Interviewer: The target is the DUF3558 domain-containing protein from Actinokineospora spheciospongiae.

Target sequence: MASLDPCEMLTDAQKRTLGVTGEPKPNETTSSKYCQWQVDDNPAVPDGYALGVLVFPESGIDQVNAVGEKTPVTVGSRRAIQSVRAGGSVCAISIEVTATSRVDVQASGDDAPELCTAALDAAKVVEPELP

Starting nanobody, numbered sequentially along the chain: QVQLQESGGGLVQAGGSLRLSCAAAGRISSDDNMGWFRQAPGKEREFVGTMVPVFDKTYYADSVKGRFIISRDNAKNTVYLQMNSLKPEDTAVYYCAASTEVDNYEGDMDYWGQGTQVTVSS

Structure prediction before any mutation:
Amino acid sequence: MASLDPCEMLTDAQKRTLGVTGEPKPNETTSSKYCQWQVDDNPAVPDGYALGVLVFPESGIDQVNAVGEKTPVTVGSRRAIQSVRAGGSVCAISIEVTATSRVDVQASGDDAPELCTAALDAAKVVEPELP
Amino acid sequence: QVQLQESGGGLVQAGGSLRLSCAAAGRISSDDNMGWFRQAPGKEREFVGTMVPVFDKTYYADSVKGRFIISRDNAKNTVYLQMNSLKPEDTAVYYCAASTEVDNYEGDMDYWGQGTQVTVSS
């Protein structure tokens, strides 16, 4: 978990499939690592959006911070939570890695319904890279 | 002990502007989420907007987008809320809040100020 690099989780082919147009923007906190890309080539979201991958080594899906709707989903064989945040400007798919760790895949833009589809599509690409 | 201290509240006429300040002390760093919430009498506390430095994003409630602007002065560890085109519906106690968890920016924040009253007269 702590050794995962979110900026290395997508291949160039996967980035093209998801519509990624920008370079990775890494960042981190004491409790998470994160990488973000601009996506401009997904016709379902013509205004574009920011795709983020966040690694939480010590926060599981039962500890997701969201006040909006939370919907259980499955990604591959893993438990996950879909959540809408920031008044609809963010949709995140939180994928269980262990009972106390997770990876969030999120889309940030202007409209929640299309963002959730985009985040889920990216989550399905990220999930096979998880331990 | 961590403190958030709001200032700048007051009475203003509809259509006017007001700038709130929130000075942060203690454990709150420039990478932490800092934002604003408000509570009108008899209503639930509601999200106004939060700056999330790690995402390089600021998120706003729909009711204030385009009218309210959050900014931060890291040297003073101070967050501001510039409120423009104020409406009577903006009347509330405004609270500064902060969280050290990157995905906590509109929920039950870790730290809260005492609040400052903003009253918008018609």

Designer: The structures are predicted, and every binding outcome is inferred from them rather than measured.

Interviewer: What does Glu106Asp, in the binder's CDR3, do?

Designer: Predicted binding is improved, making this the best design so far. Glutamate rests against target Val67 and Arg85 and hydrogen bonds to the backbone of Ala86. The shorter aspartate lies against Arg85 and Ala86 and bonds to the backbones of both Ala86 and Gly87, which suggests a closer fit to that loop. Nearby, binder Asp103 gains a salt bridge to target Arg85 but loses contacts with Asn65.

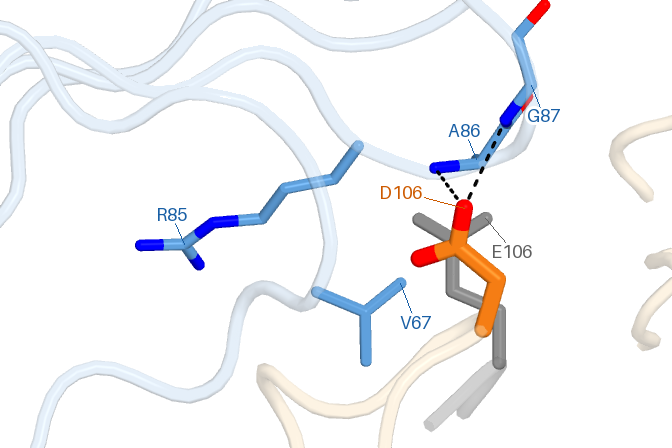
Glu106Asp, with the old side chain in gray, the new one in orange, and target Val67, Arg85, Ala86 and Gly87 in blue. Only one of the repeated predictions is pictured each time, with dashes for its possible hydrogen bonds; only those that persist from model to model count as bonds in the text.

Interviewer: With Asp106 in place, what about Tyr59Phe in CDR2?

Designer: Predicted binding is essentially unchanged, so tyrosine stays. Phenylalanine still meets target Ala86, Val90 and Ser108, though no longer Ser89, so the hydroxyl seems dispensable. The bridge from binder Asp103 to target Arg85 also disappears without evident cost.

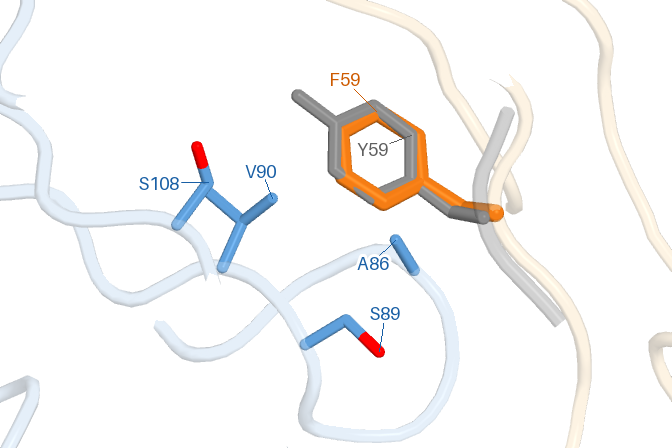
Tyr59Phe beside target Ala86, Ser89, Val90 and Ser108.

Interviewer: And Lys57Met, in the same loop?

Designer: It improves predicted binding and is carried forward. Lysine only grazes target Gln36 and Ala50, and methionine adds a light touch on Ser108. Elsewhere, binder Lys65 and the backbone of Tyr60 gain hydrogen bonds to target Ser89. An uncharged side chain may let this region settle better, although its own contacts explain little.

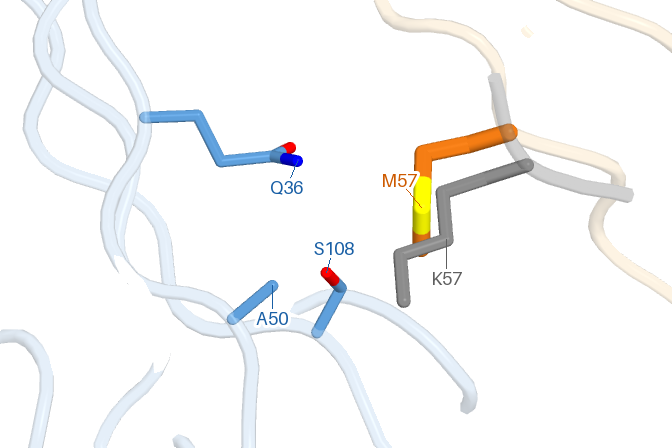
Lys57Met near target Gln36, Ala50 and Ser108.

Interviewer: How does Tyr105Arg in CDR3 fare?

Designer: Predicted binding is greatly reduced. Tyrosine sits against target Arg85, Ala86 and Val90 and hydrogen bonds to Gln106. The arginine design cannot be placed reliably on the target, so its contacts are unknown. Losing the ring and bringing a positive charge toward Arg85 are both plausible causes.

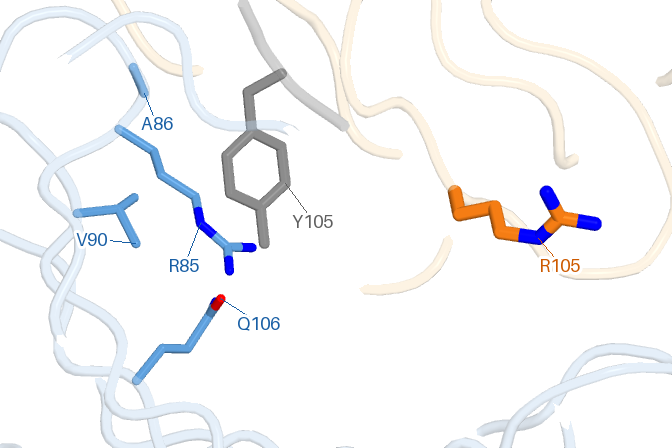
Tyr105Arg laid onto the earlier design's pose, with target Arg85, Ala86, Val90 and Gln106.

Interviewer: What happens with Asp106Ser?

Designer: That sharply reduces predicted binding. Serine keeps the hydrogen bond to the backbone of target Ala86, but loses the one to Gly87 and the packing against Arg85 and Ala86. Binder Asp103 also loses its bridge to target Arg85. Serine is probably too small to cover this patch.

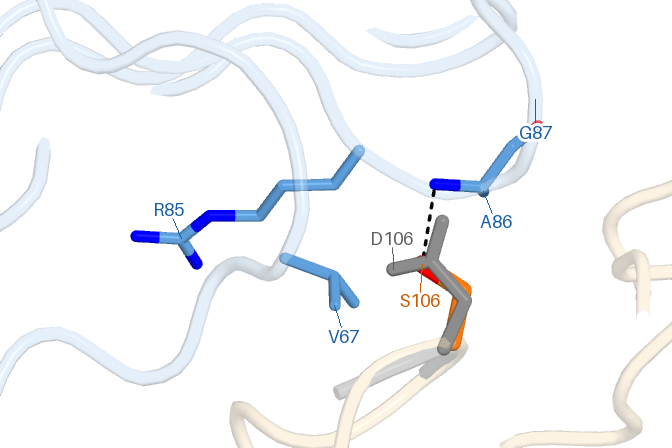
Asp106Ser with target Val67, Arg85, Ala86 and Gly87.

Interviewer: Back in CDR2, what does Met57Leu give?

Designer: A large reduction in predicted binding. The binder shifts, and leucine brushes target Ala86 and Val90 in place of methionine's neighbors. Binder Phe47, in the framework, leaves target Ala86 and Gly87, and binder Val54 loses its backbone hydrogen bond to target Asn27. Branched leucine may not fit where the flexible, unbranched methionine and lysine do.

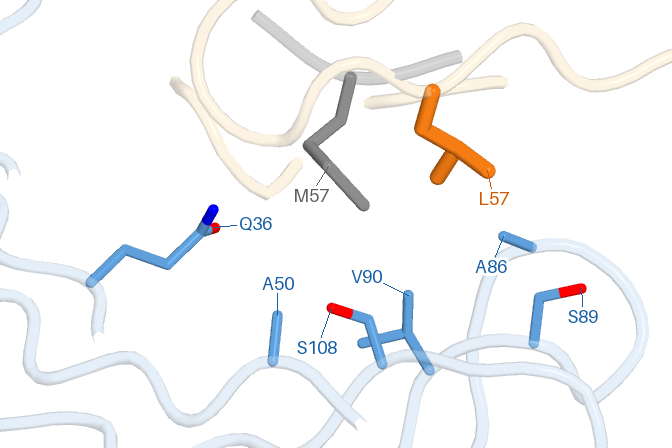
Met57Leu among target Gln36, Ala50, Ala86, Val90 and Ser108.

Interviewer: And Asn104Thr in CDR3?

Designer: Predicted binding is reduced. Asparagine only skims target Asn65, whereas threonine hydrogen bonds to it, as does the backbone of binder Asp108. These added bonds don't explain the decline.

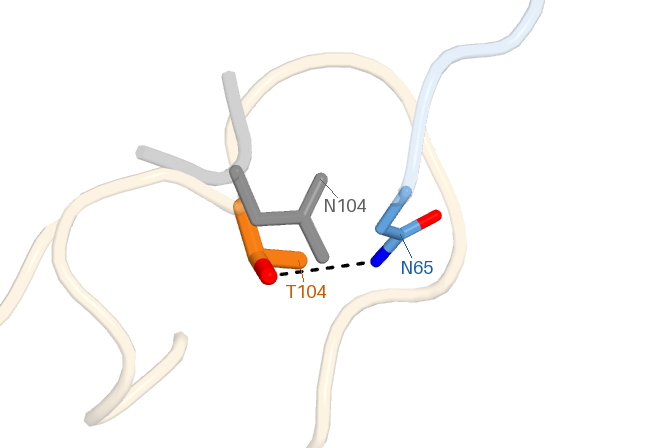
Asn104Thr next to target Asn65.

Interviewer: What comes of Asp106Phe?

Designer: It leaves predicted binding about the same, and aspartate stays. The ring gives up the hydrogen bonds to the target backbone but spreads over target Ala66, Val67, Arg85 and Ala86. Broader packing seems to compensate for the lost polar contacts, something serine could not offer.

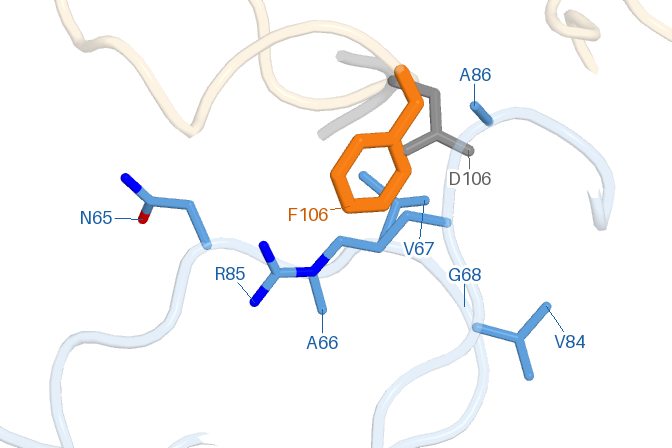
Asp106Phe with target Ala66, Val67, Arg85 and Ala86.

Interviewer: How about Phe55Trp in CDR2?

Designer: Here predicted binding is reduced. Phenylalanine lies on Tyr34 and Leu54 in the target's strands. Tryptophan keeps both and also reaches target Gln36, Gly52 and Gln106. However, binder Val54 loses its packing against target Asn27 and Thr29, and binder Tyr60 loses its bond to target Ser89. The larger ring may gain contacts at its neighbors' expense.

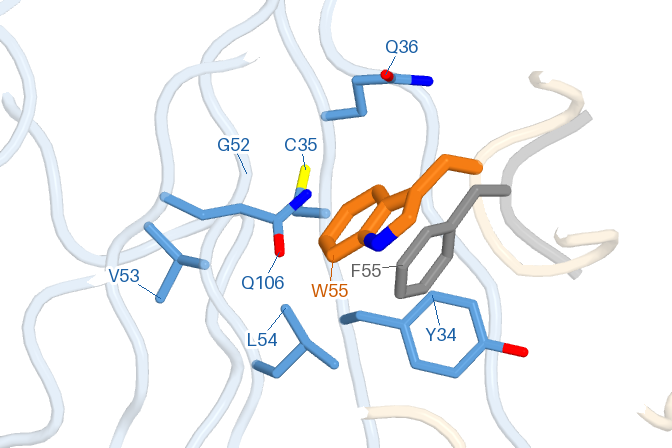
Phe55Trp among target Tyr34, Gln36, Gly52, Leu54 and Gln106.

Interviewer: What does Tyr59Ile/Asp106Val do, across both loops?

Designer: Predicted binding is strongly reduced. Tyr59 and Asp106 both engage the region around target Ala86, and neither replacement holds a lasting contact. The binder moves, gaining bonds to target Thr29 and Thr30 while losing its Phe47 contacts and the backbone bond from its Val54. The two substitutions' effects can't be separated.

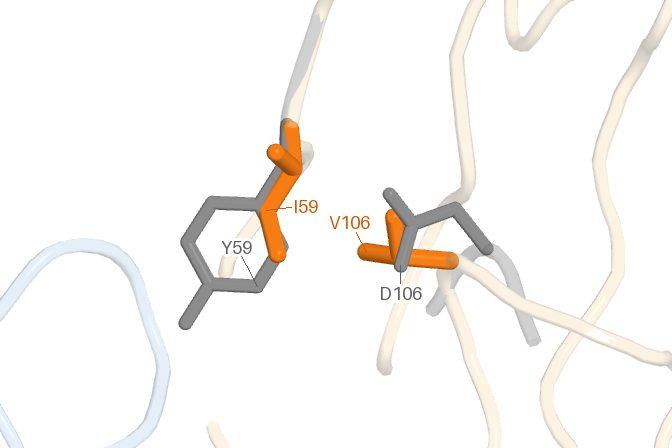
Tyr59Ile/Asp106Val, with the old binder laid onto the new pose and no target residue close enough to draw.

Interviewer: And Asp103Trp in CDR3?

Designer: This greatly reduces predicted binding. Aspartate touches target Phe56 and forms salt bridges with Arg85 and Arg102, despite the nearby negative charge of target Asp104. Tryptophan lies on target Tyr34, Leu54 and Phe56 with neither bridge, while binder Phe55 and Val102 lose contacts to that same patch. Lost charge pairing and crowding probably both contribute.

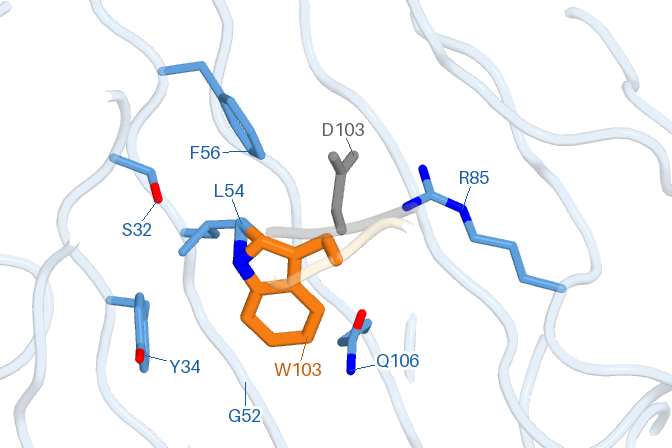
Asp103Trp with target Tyr34, Leu54, Phe56 and Arg85.

Interviewer: What is the result of Phe55Leu/Asp103Leu?

Designer: Predicted binding is again much reduced. Binder Leu55 keeps target Tyr34 and adds a backbone bond to Gln36, but loses Leu54. Binder Leu103 contacts target Leu54, Phe56 and Asp104, yet cannot form salt bridges. That fits a need for negative charge at position 103, though either substitution could be responsible.

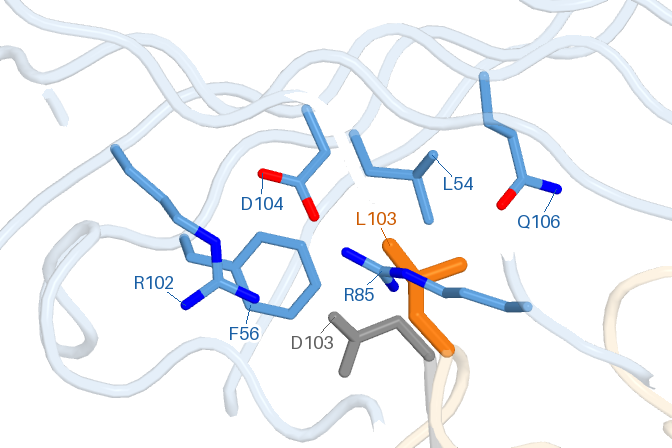
Asp103Leu among target Leu54, Phe56, Arg85, Arg102 and Asp104.

Interviewer: How does Asp56Leu in CDR2 turn out?

Designer: It reduces predicted binding. Neither side chain touches the target consistently, so the contacts offer no explanation.

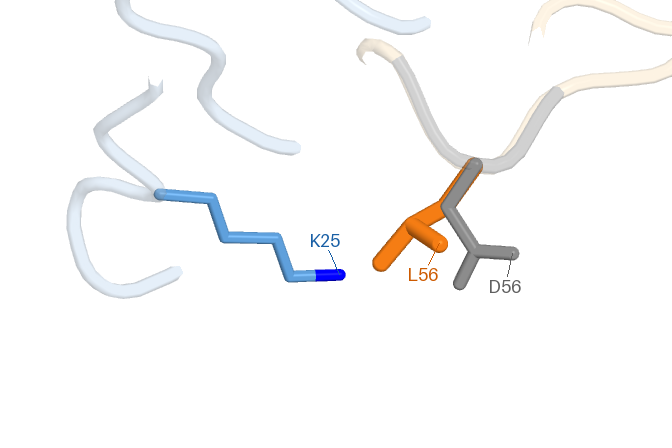
Asp56Leu with target Lys25.

Interviewer: What about Phe55Leu/Gly107Arg?

Designer: The pair brings a large reduction in predicted binding. This time binder Leu55 keeps both target Tyr34 and Leu54. In CDR3, Gly107 grazes target Asn65 and Val67, while arginine presses against Ala66 and Val67. Binder Val54 loses packing with target Asn27, and binder Asp103 its bridge to target Arg85. Both Leu55 designs fare poorly, hinting that the ring matters, but neither isolates it.

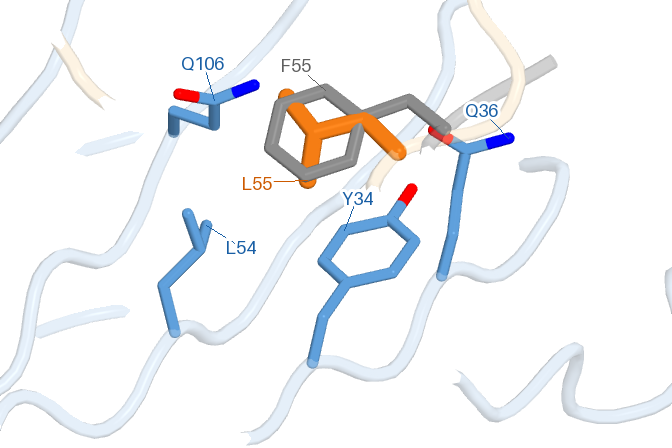
Phe55Leu beside target Tyr34, Gln36, Leu54 and Gln106.

Interviewer: And Asp56Gly?

Designer: Predicted binding is effectively unchanged, so aspartate remains. Glycine makes no persistent target contact either. Since the side chain can go without cost, leucine's penalty may reflect its bulk or hydrophobicity more than the missing charge.

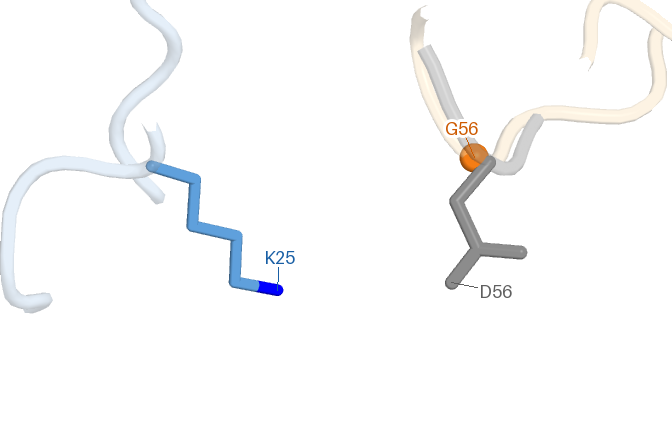
Asp56Gly with target Lys25.

Interviewer: What happens with Val54Ile/Tyr59Phe, both in CDR2?

Designer: Predicted binding is improved, and this becomes the best design so far. Isoleucine keeps valine's backbone bond to target Asn27 and its packing with Asn27 and Thr29, and extends to Glu28, Ser32 and Tyr34. Binder Pro53 adds another backbone bond to target Asn27, while binder Phe59 stays on target Ala86 and Val90. Tyr59Phe alone made little difference before Met57 was present, so isoleucine's extra reach is the likelier cause, though it is never tried alone.

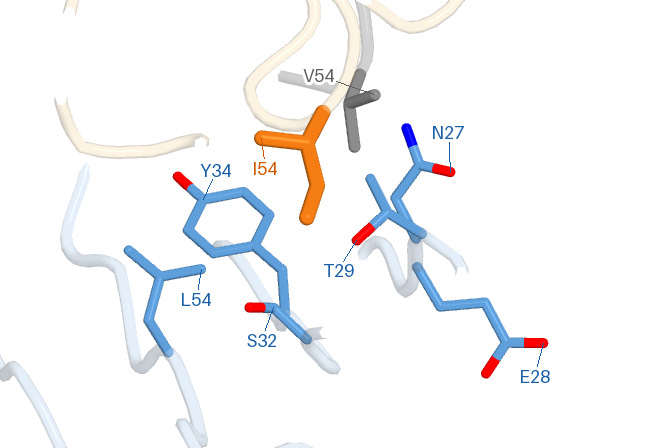
Val54Ile among target Asn27, Glu28, Thr29, Ser32 and Tyr34.

Interviewer: From there, what does Ile54Tyr/Phe59Asp do?

Designer: Together they reduce predicted binding. Binder Tyr54 retains most of isoleucine's contacts and hydrogen bonds to target Ser32. Binder Asp59 meets target Ser89 in place of Ala86 and Val90, and the backbone bond from binder Pro53 disappears. Taking the ring off that nonpolar patch is a plausible cause, but the bulkier Tyr54 could contribute.

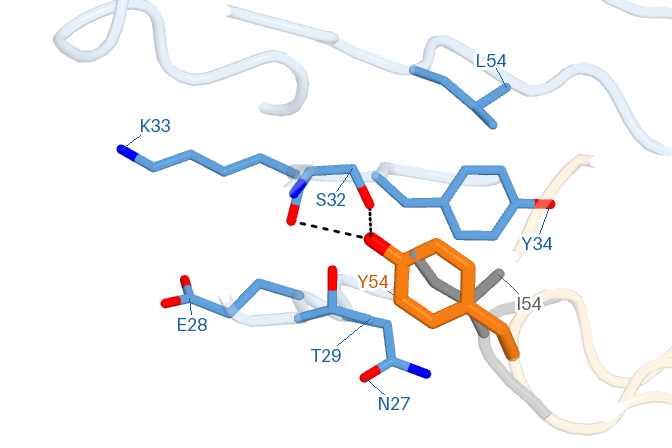
Ile54Tyr with target Asn27, Glu28, Thr29, Ser32 and Tyr34.

Interviewer: How does Asn104Leu in CDR3 fare?

Designer: It improves predicted binding and is kept. Asparagine, in this background, and leucine both rest against target Asn65, so the contacts don't reveal why. Given threonine's result, a longer nonpolar side chain may suit this spot better than a short polar one.

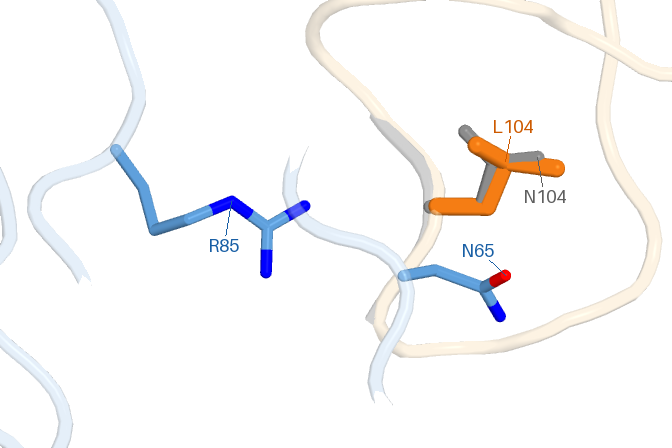
Asn104Leu near target Asn65 and Arg85.

Interviewer: Which design is best overall?

Designer: The one carrying Val54Ile/Lys57Met/Tyr59Phe/Asn104Leu/Glu106Asp. Its predicted binding is greatly improved over the start, and its interface is modelled with confidence.

Final sequence: QVQLQESGGGLVQAGGSLRLSCAAAGRISSDDNMGWFRQAPGKEREFVGTMVPIFDMTFYADSVKGRFIISRDNAKNTVYLQMNSLKPEDTAVYYCAASTEVDLYDGDMDYWGQGTQVTVSS

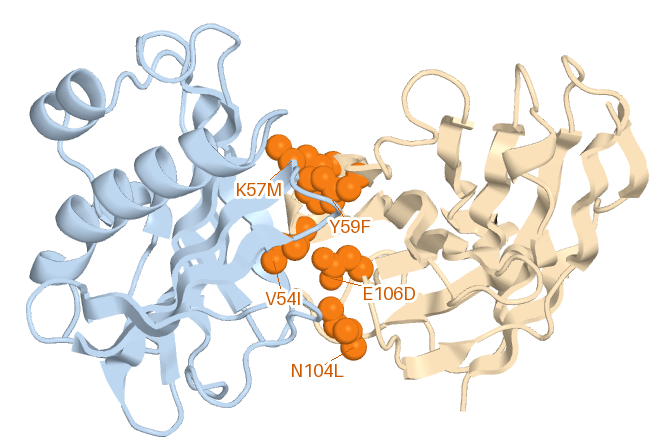
The whole final complex, with the target pale blue, the binder pale orange and the side chains that differ from the start as orange spheres.

Interviewer: So what does this target want from a binder?

Designer: In CDR2, the predictions favor nonpolar side chains of well-matched size. That means isoleucine at 54 along target Asn27 to Thr29, with its backbone bond intact, and phenylalanine at 55 on target Tyr34 and Leu54. They also favor flexible methionine at 57 and an aromatic ring at 59 over target Ala86 and Val90.

In CDR3, they favor aspartate at 103 paired with target Arg102, leucine at 104 beside target Asn65, and tyrosine at 105 against target Arg85. Position 106 does best when it covers both target Arg85 and Ala86, whether as a hydrogen-bonding aspartate or a broad phenylalanine.

The predictions argue against tryptophan at 55 or 103, leucine at 56 or 57, threonine at 104, arginine at 105 and serine at 106. Extra contacts alone are a poor guide, because several substitutions gain them while predicted binding falls.